Substitutions in a minibinder against sialic acid lyase

The target was sialic acid lyase from Eubacteriales.

Target sequence: MKKLIVASITPFDGQDQINEQAVKQLWDRNLAEGADGFFIGGSSGECFLLSERERIHTYELGAQYLDRAEIFAHVGAIRTAEAVTYAKEARALGIQNIAATPPFYFGFSAKEVANYYYDIASAAGAPVLYYNIPSSTHRELDPANPEIRELLKSGAIGAVKHTNLNLYQMERIRNVNPQIKCYGGFENCMVAFLAFGCDGFIGSNFNFMLPQYRKVMELYLDRQDDEARRLQAECNNILDVVLKNGLCASLKYIAGKQGIDAGNVRRPMLPLNEAQKAEIDVALAEHLEIQ

Starting binder sequence: DDGFDEYSRDFFQSMKDLAGGALDDDDLTDFMQALTDLDPDDADDAIKEFIEELRKRSDLSDEQARELENAFRQFANFARFIKKYNQ

Predicted starting complex, target first:
């Protein structure tokens, strides 16, 4: 069965600390709704707005769920030594799935990116998930580049989170190394990723509407294509408003409406204003159905 | 290496779970050890043979067999990587 992994938000309390109670409330609800696991400290978790201590703190929380959930710790950073430290910390806590964005900002070469992943995989003592998100990193995973091809074949990469609509790229990654698991990172195109044979999904919208996406997947796999596309479009009507108003702020607002006080996003992100909240309320009322 | 030892123990349990009880503990332990010492082509052949023998004495589905084969290949690839990188 294909897995649905929640790209978790990071709730903060009124003292600008990680709100452990809210984290556990959210994860317990997600598990009760059928989540297979959590991707901790990713983009939806405001990872680069967390201190090093706070990132490790999220791994500690995730470790409490290892008996009930598949835990992915995002350890990506610009500086290789930092990513290595996070990988070692997460592994020492028992977390088996280590994920990293490629390093960003400086336009590193393909060889530098490959060596970054080799260093992390060696430090982790386990294969690493390549977090491919070109919209944020401004780097395409190019499986035709000799250095990247060798990285994919090396055994250091065990999975890819493919947050890229270039599904041909996803197919070419699998062609280089069929053992690599490919998780769809854009659940708003779930039907298309399923058609290309993805192994599961790691999605931000699973924080608040996991049952709907599980139904989309079930309908598609049961050959009910028209109904799967119809339900996906309903989910996308909500997502369109969420993305328009800011993903992280919207997810936290929605969690609050569902009874879990996730607090506010960290600056420079801004909390929603009243008009933005109203727009989300309308979208939820019109399109959110729990099945 | 403590990290690789932990990875290997977790892999062992994952293979037992995936195979639904079809794998003998000693057979799995011996096979995992053999994979760490094999070249890529020899590992591929050994994996195919291991799965063929397992299917003769169990009712593994085609999907289970493919998943086991892929998992063993991933294990073998990482074992070679970590061995080479730490030298």
């Amino acid at each position: 069965m294909k897995k649905l992994i929640v790209a978790s938000i990071t709730p903060f309390d009124g003292q600008d600390q990680i709100n452990e109670q809210a984290v556990k409330q959210l994860w317990d609800r997600n598990l009760a709704e059928g989540a297979d696991g959590f991707f901790i400290g990713g983009s939806s978790g405001e990872c680069f707005l967390l201190s090093e201590r706070e990132r490790i703190h999220t791994y500690e929380l995730g470790a409490q769920y290892l008996d009930r959930a598949e835990i992915f710790a995002h350890v990506g950073a610009i500086r290789t030594a930092e990513a290595v430290t996070y990988a070692k910390e997460a592994r020492a806590l028992g977390i088996q799935n280590i994920a990293a964005t490629p390093p960003f900002y400086f336009g590193f070469s393909a060889k530098e990116v490959a060596n970054y992943y080799y260093d992390i995989a060696s430090a982790a003592g386990a294969p690493v998930l390549y977090y491919n998100i070109p919209s944020s990193t401004h780097r395409e995973l190019d499986p035709a580049n000799p250095e990247i091809r060798e990285l994919l074949k090396s055994g250091a990469i065990g999975a890819v989170k493919h947050t890229n609509l270039n599904l041909y790229q996803m197919e070419r990654i699998r062609n280089v190394n069929p053992q690599i698991k490919c998780y769809g990172g854009f659940e708003n195109c779930m039907v298309a990723f399923l058609a290309f044979g993805c192994d599961g999904f790691i999605g931000s919208n699973f924080n608040f509407m996991l049952p709907q996406y599980r139904k989309v997947m079930e309908l598609y796999l049961d050959r009910q294509d028209d109904e799967a596309r119809r339900l996906q479009a309903e989910c996308n009507n909500i997502l369109d408003v969420v993305l328009k108003n800011g993903l992280c702020a919207s997810l936290k607002y929605i969690a609050g409406k569902q009874g879990i006080d996730a607090g506010n996003v960290r600056r420079p992100m801004l909390p929603l204003n009243e008009a933005q909240k109203a727009e989300i309320d309308v979208a939820l009322a019109e399109h959110l159905e729990i099945q | 290496d403590d990290g690789f030892d932990e990875y290997s123990r977790d892999f062992f349990q994952s293979m037992k779970d995936l195979a639904g009880g079809a794998l003998d503990d000693d057979d799995l332990t011996d096979f995992m050890q053999a994979l760490t010492d094999l070249d890529p082509d020899d590992a591929d052949d050994a994996i195919k043979e291991f799965i063929e023998e397992l299917r003769k004495r169990s009712d593994l589905s085609d999907e289970q067999a493919r998943e086991l084969e892929n998992a063993f290949r991933q294990f073998a690839n990482f074992a070679r990587f970590i061995k080479k990188y730490n030298q």

All structures were predictions, and every effect on binding was computed from them rather than measured.

1. With N77H and Y85W, computed binding went down. In binder helix 4, W85 reproduced the tyrosine's contacts, lying against target Y118 and S122 and hydrogen bonding to D119, while H77 was as peripheral as the asparagine. Nearby, binder R73 left target Q179, and binder Q74 moved its hydrogen bond from the backbone of target G158 to G155. This shift may have been the cost, but it could not be assigned to either substitution.

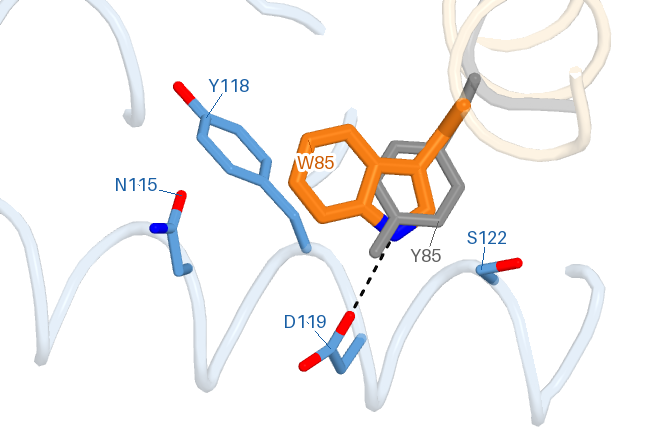
Y85W is shown beside target Y118, D119 and S122, with the old side chain in gray, the new one in orange and target residues in blue. The close-ups each come from a single predicted structure, whose polar contacts are dashed; only those that persist from model to model count as bonds in the text.

2. The pair F78V and F81I sent computed binding sharply down, and no reliable complex was predicted. In the parent sequence, F78 of helix 4 had covered the target's G125–P127 loop, and F81 had rested among target Y118, A121, S154 and A156. Smaller, β-branched side chains probably could not replace the broad nonpolar faces of these rings.

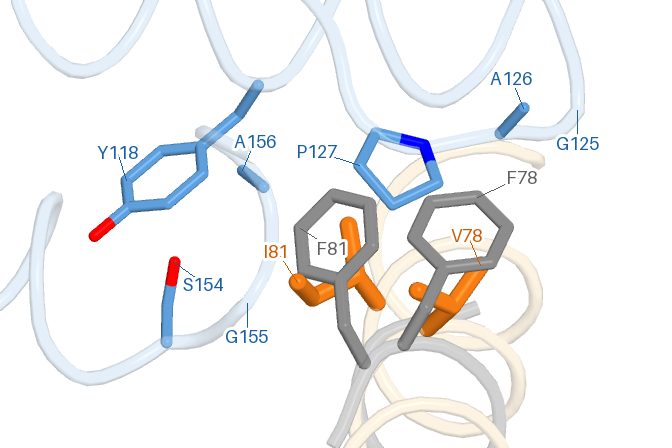
F78V and F81I are shown with target Y118, G125–P127 and S154–A156.

3. Computed binding went down for Q74H with N77Y. In helix 4, Q74 had donated a hydrogen bond to the backbone of target G158; H74 bonded to that of G155 instead and stayed against Q179. Y77 only grazed target K153–G155. The flexible glutamine may have suited this loop better than a ring, although the two substitutions were not separated.

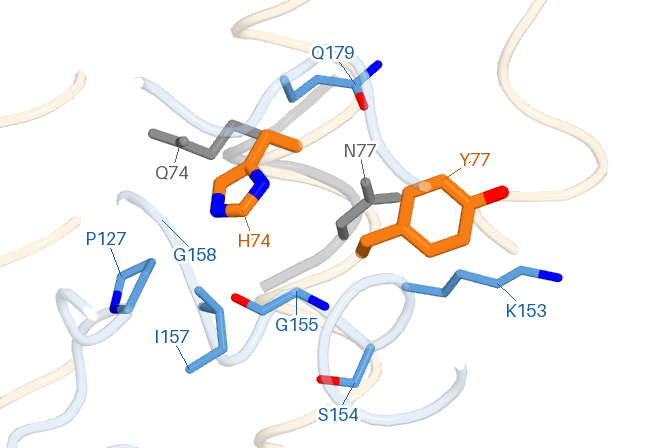
Q74H and N77Y are shown near target K153–G155, G158 and Q179.

4. G3H and E6W together lowered computed binding. In helix 1, the backbone of G3 had hydrogen bonded to target R91. H3 gave up that bond for one to the backbone of target A123, while W6 lay against R91, which the glutamate had hardly reached. Binder N86 also lost its bond to target S122. The new contacts apparently did not repay those lost.

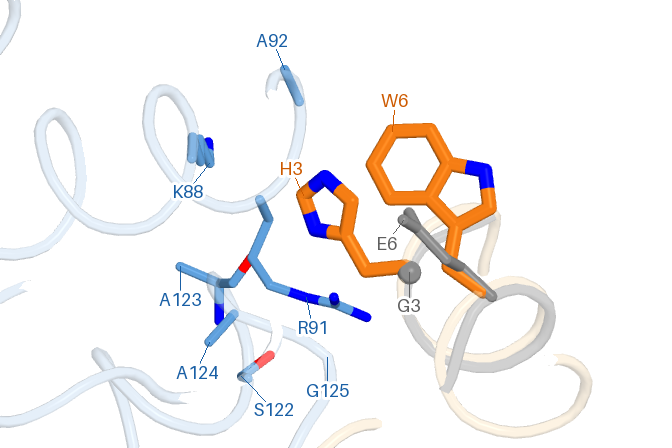
G3H and E6W are shown with target R91 and A123–G125.

5. The mutant combining G3F, D26S, N70S and Q74N also took computed binding down. F3 lost the bond to target R91 and found no lasting contact, and binder Y7 came off target A126 and P127, suggesting that helix 1 had been displaced. In helix 4, S70 and N74 both hydrogen bonded to target Q179, but the shorter N74 no longer bonded to G158. Position 26, in helix 2, remained outside the interface.

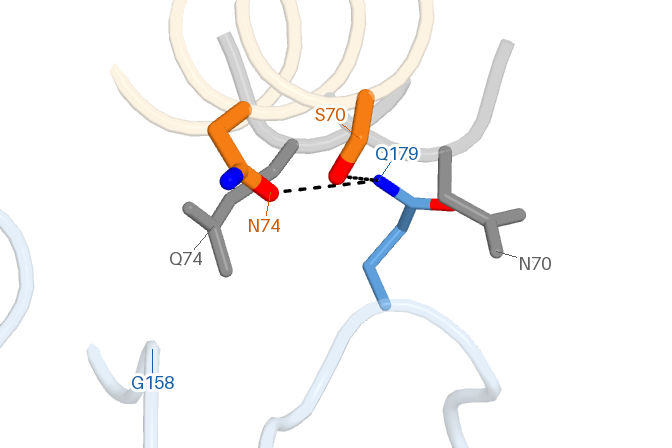
Q74N and N70S are shown with target G158 and Q179.

6. After F4N and F81Y, computed binding went down steeply, and the binder could not be placed with confidence. The added hydroxyl at position 81 may have been crowded or left without a partner near target A121 and A156. F4, in helix 1, had only brushed target G125, but it could have supported the binder's own fold, so either substitution might have been responsible.

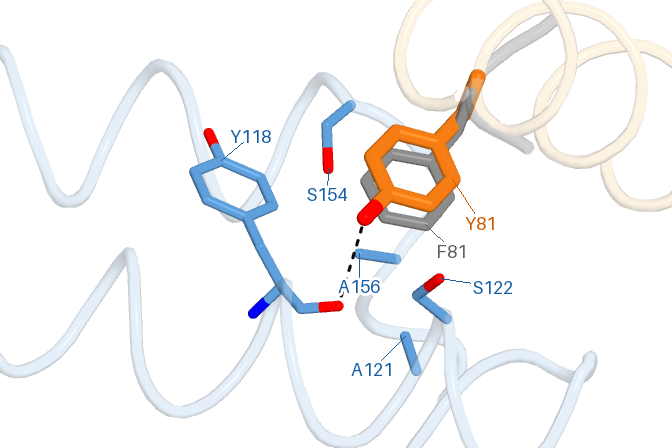
F81Y is shown among target Y118, A121, S154 and A156.

7. Pairing E6D with F81I brought computed binding down. I81 still met target Y118 and S154 but missed A121 and A156, as though it filled only part of the phenylalanine's site. D6 remained at the fringe of target R91, and binder Q74 lost its bond to target G158. The decline was milder than in mutant 2, which hinted that F78V had added to the damage there.

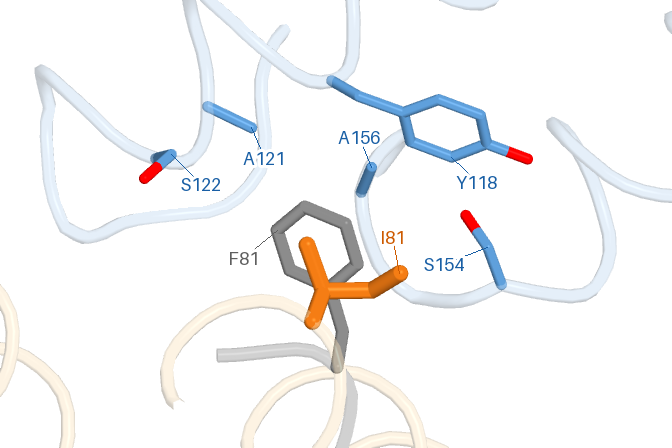
F81I is shown with target Y118, A121, S154 and A156.

8. With G3L and E6Q, computed binding went up. L3 preserved the backbone hydrogen bond to target R91 and added packing against R91 and A124. Q6 formed a hydrogen bond to the backbone of R91, plausibly because an amide can donate to a carbonyl where a carboxylate cannot. Leucine seemed to fit where the rings of histidine and phenylalanine had not, though its contribution was not isolated. This mutant became the parent sequence.

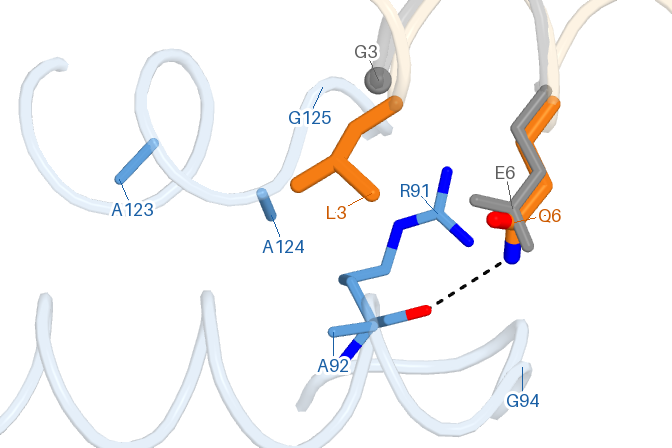
G3L and E6Q are shown with target R91, G94 and A124.

9. D10E, P40A and N70S raised computed binding. Longer than aspartate by a methylene, E10 in helix 1 formed a salt bridge with target R91 while still resting on Q96. S70 gave up the hydrogen bond that N70 had made to target Q179 in the parent sequence, but binder Q74 gained one to that residue's backbone. Position 40, in helix 3, lay away from the target. The salt bridge was the likeliest source of the gain, and all three substitutions were carried forward.

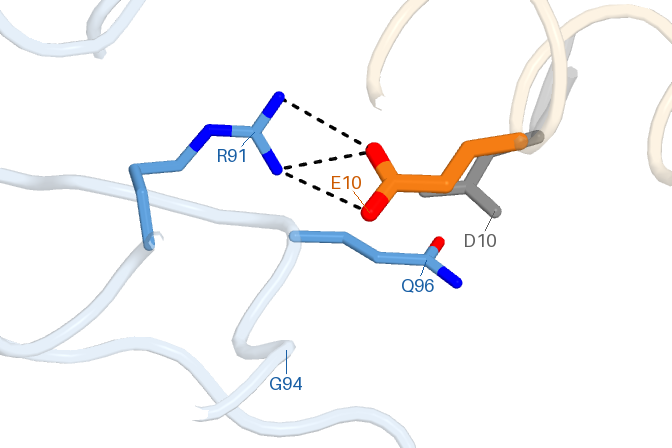
D10E is shown beside target R91, G94 and Q96.

10. Computed binding went far down with F4S, Q6G and F78Q, and the prediction gave no dependable binding mode. Glycine removed the amide that had bonded to the backbone of target R91, and glutamine put a polar group where F78 had covered target G125–P127. As in mutant 6, a polar residue at position 4 may also have weakened the fold.

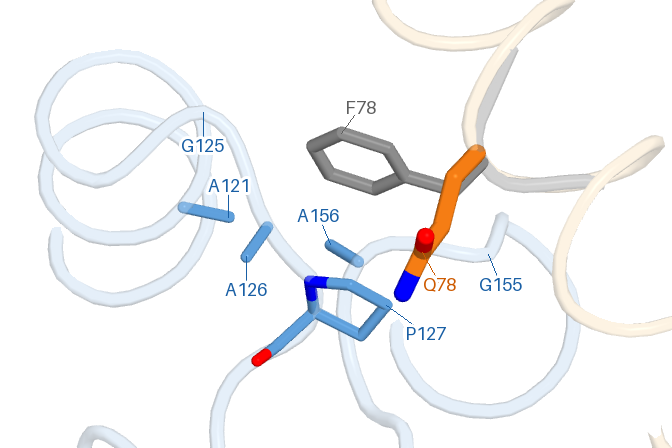
F78Q, laid onto the pose of the parent sequence, is shown with target A121 and G125–P127.

11. For E10L, F78Y and N86H, computed binding went down by a wide margin. Y78 kept the packing on target G125–P127 and even hydrogen bonded to the backbones of A121 and A126. However, L10 could not form the salt bridge to target R91, and H86, near the end of helix 4, lost the bond to target S122. Binder L3 also left target A124, and Q6 released R91. These losses may have outweighed the new bonds, so tyrosine itself could not be blamed.

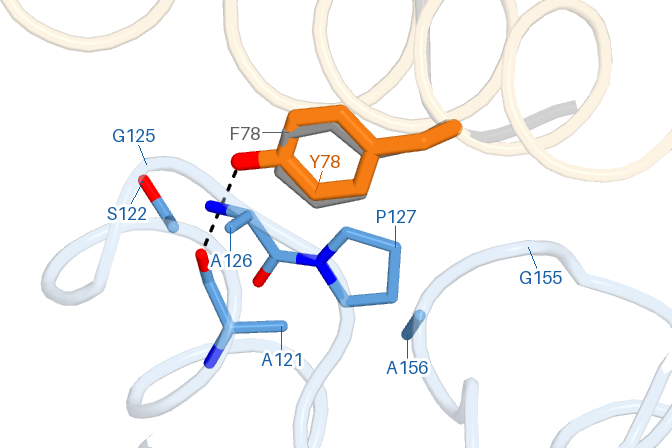
F78Y is shown with target A121 and G125–P127.

12. N77D, F81L and N86Y drove computed binding down markedly, leaving no trustworthy pose. Leucine, like isoleucine, may have fitted poorly into the site that F81 occupied between target Y118 and A156. The mutant also introduced a charge near target S154 and G155 and replaced the asparagine that had bonded to target S122, so the cause remained uncertain.

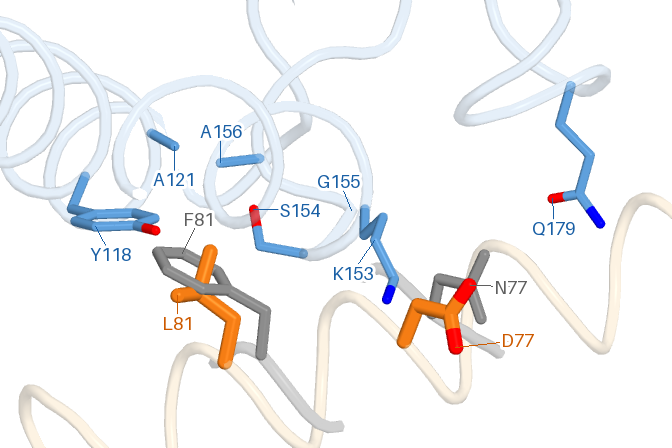
F81L and N77D are shown with target Y118, A121 and K153–A156.

13. Computed binding went up with D5E, S8K, E67D and R73I. Only position 73, in helix 4, touched the target, and isoleucine lay against Q179 just as arginine had. The contacts therefore did not explain the gain; an effect on the binder's helices or surface charge was possible. All four substitutions passed into the parent sequence.

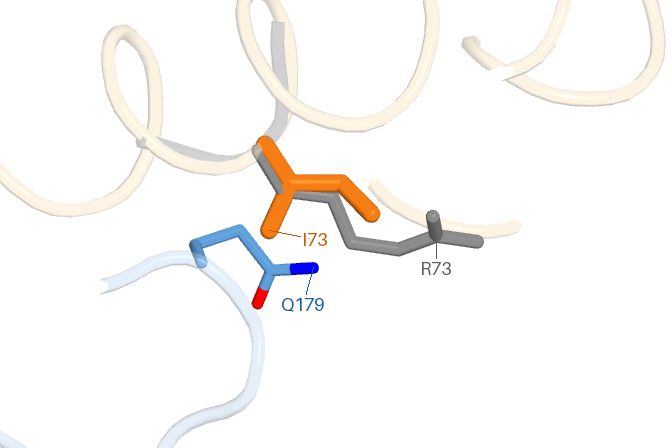
R73I is shown beside target Q179.

14. The combination of F4I, Q6G, E10L and S70A brought computed binding far down. G6 lost the hydrogen bond to the backbone of target R91, and L10 touched R91 and Q96 without the salt bridge. Binder L3, although unchanged, lost its hold on target R91 and A124. I4 made no lasting contact, and A70 stayed at the margin of target Q179. The pattern suggested that the residues of helix 1 around R91 depended on one another.

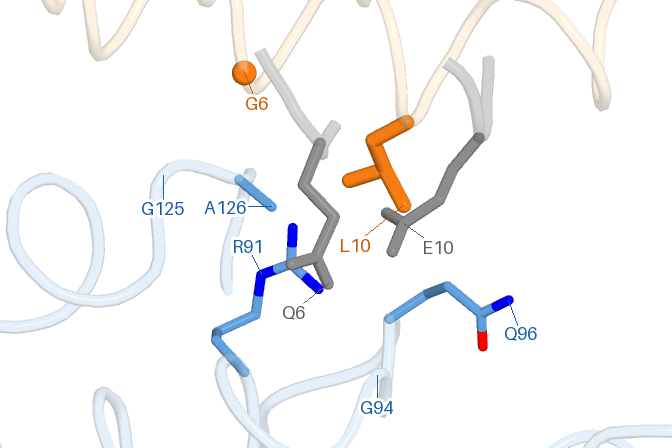
E10L and Q6G are shown with target R91, G94 and Q96.

15. S14K and L18I left computed binding essentially unchanged. Both positions lay in helix 1 and had no persistent contact with the target before or after. Binder N86 lost its hydrogen bond to target S122, which suggested that this bond mattered little by itself. The parent sequence was retained.

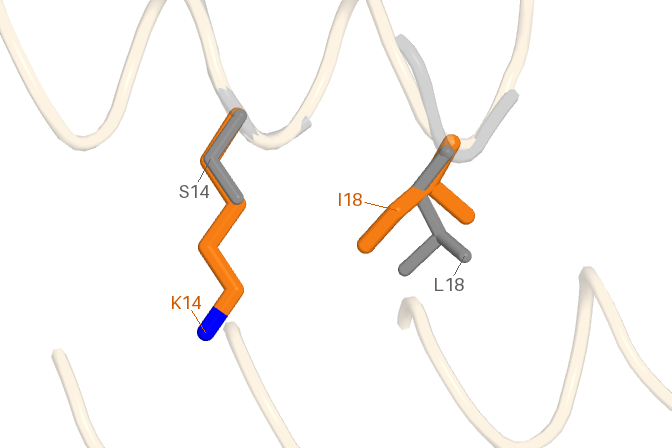
S14K and L18I are shown, with no target residue close enough to be drawn.

The best design was mutant 13, which carried G3L, D5E, E6Q, S8K, D10E, P40A, E67D, N70S and R73I. Its interface was predicted with confidence, and its computed binding was far above that of the starting binder.

Final binder sequence: DDLFEQYKREFFQSMKDLAGGALDDDDLTDFMQALTDLDADDADDAIKEFIEELRKRSDLSDEQARDLESAFIQFANFARFIKKYNQ

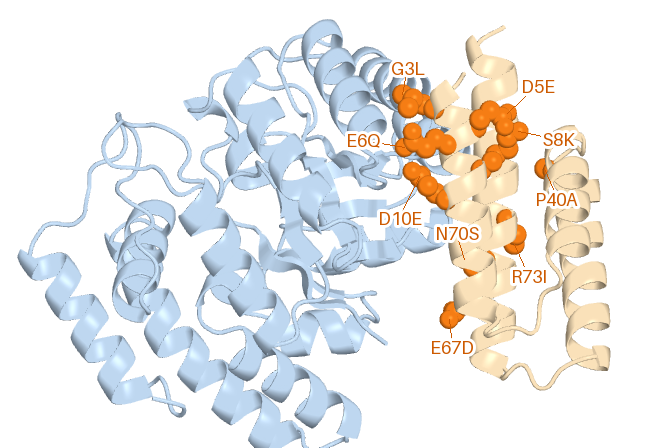
The final complex is shown with the target in pale blue, the binder in pale orange and the side chains that differ from the start as orange spheres.

The predictions favored an aromatic center on binder helix 4, with F78 over target G125–P127 and F81 among target Y118, A121, S154 and A156. Binder Y7, I82 and Y85 extended this packing over target A126, P127, Y118 and S122. On helix 1, the predictions favored a group of residues around target R91: leucine at position 3 for packing that spared the backbone hydrogen bond, glutamine at 6 as a donor, and glutamate at 10 for the salt bridge. Toward target G158 and Q179, they favored glutamine at binder position 74 for bonding to the backbone, beside a nonpolar I73.

Computed binding went down in every mutant that replaced F4, F78 or F81, placed a ring at position 3, put glycine at 6 or removed the charge at 10. Because these substitutions always came with others, they marked choices to avoid more clearly than they revealed the cost of each.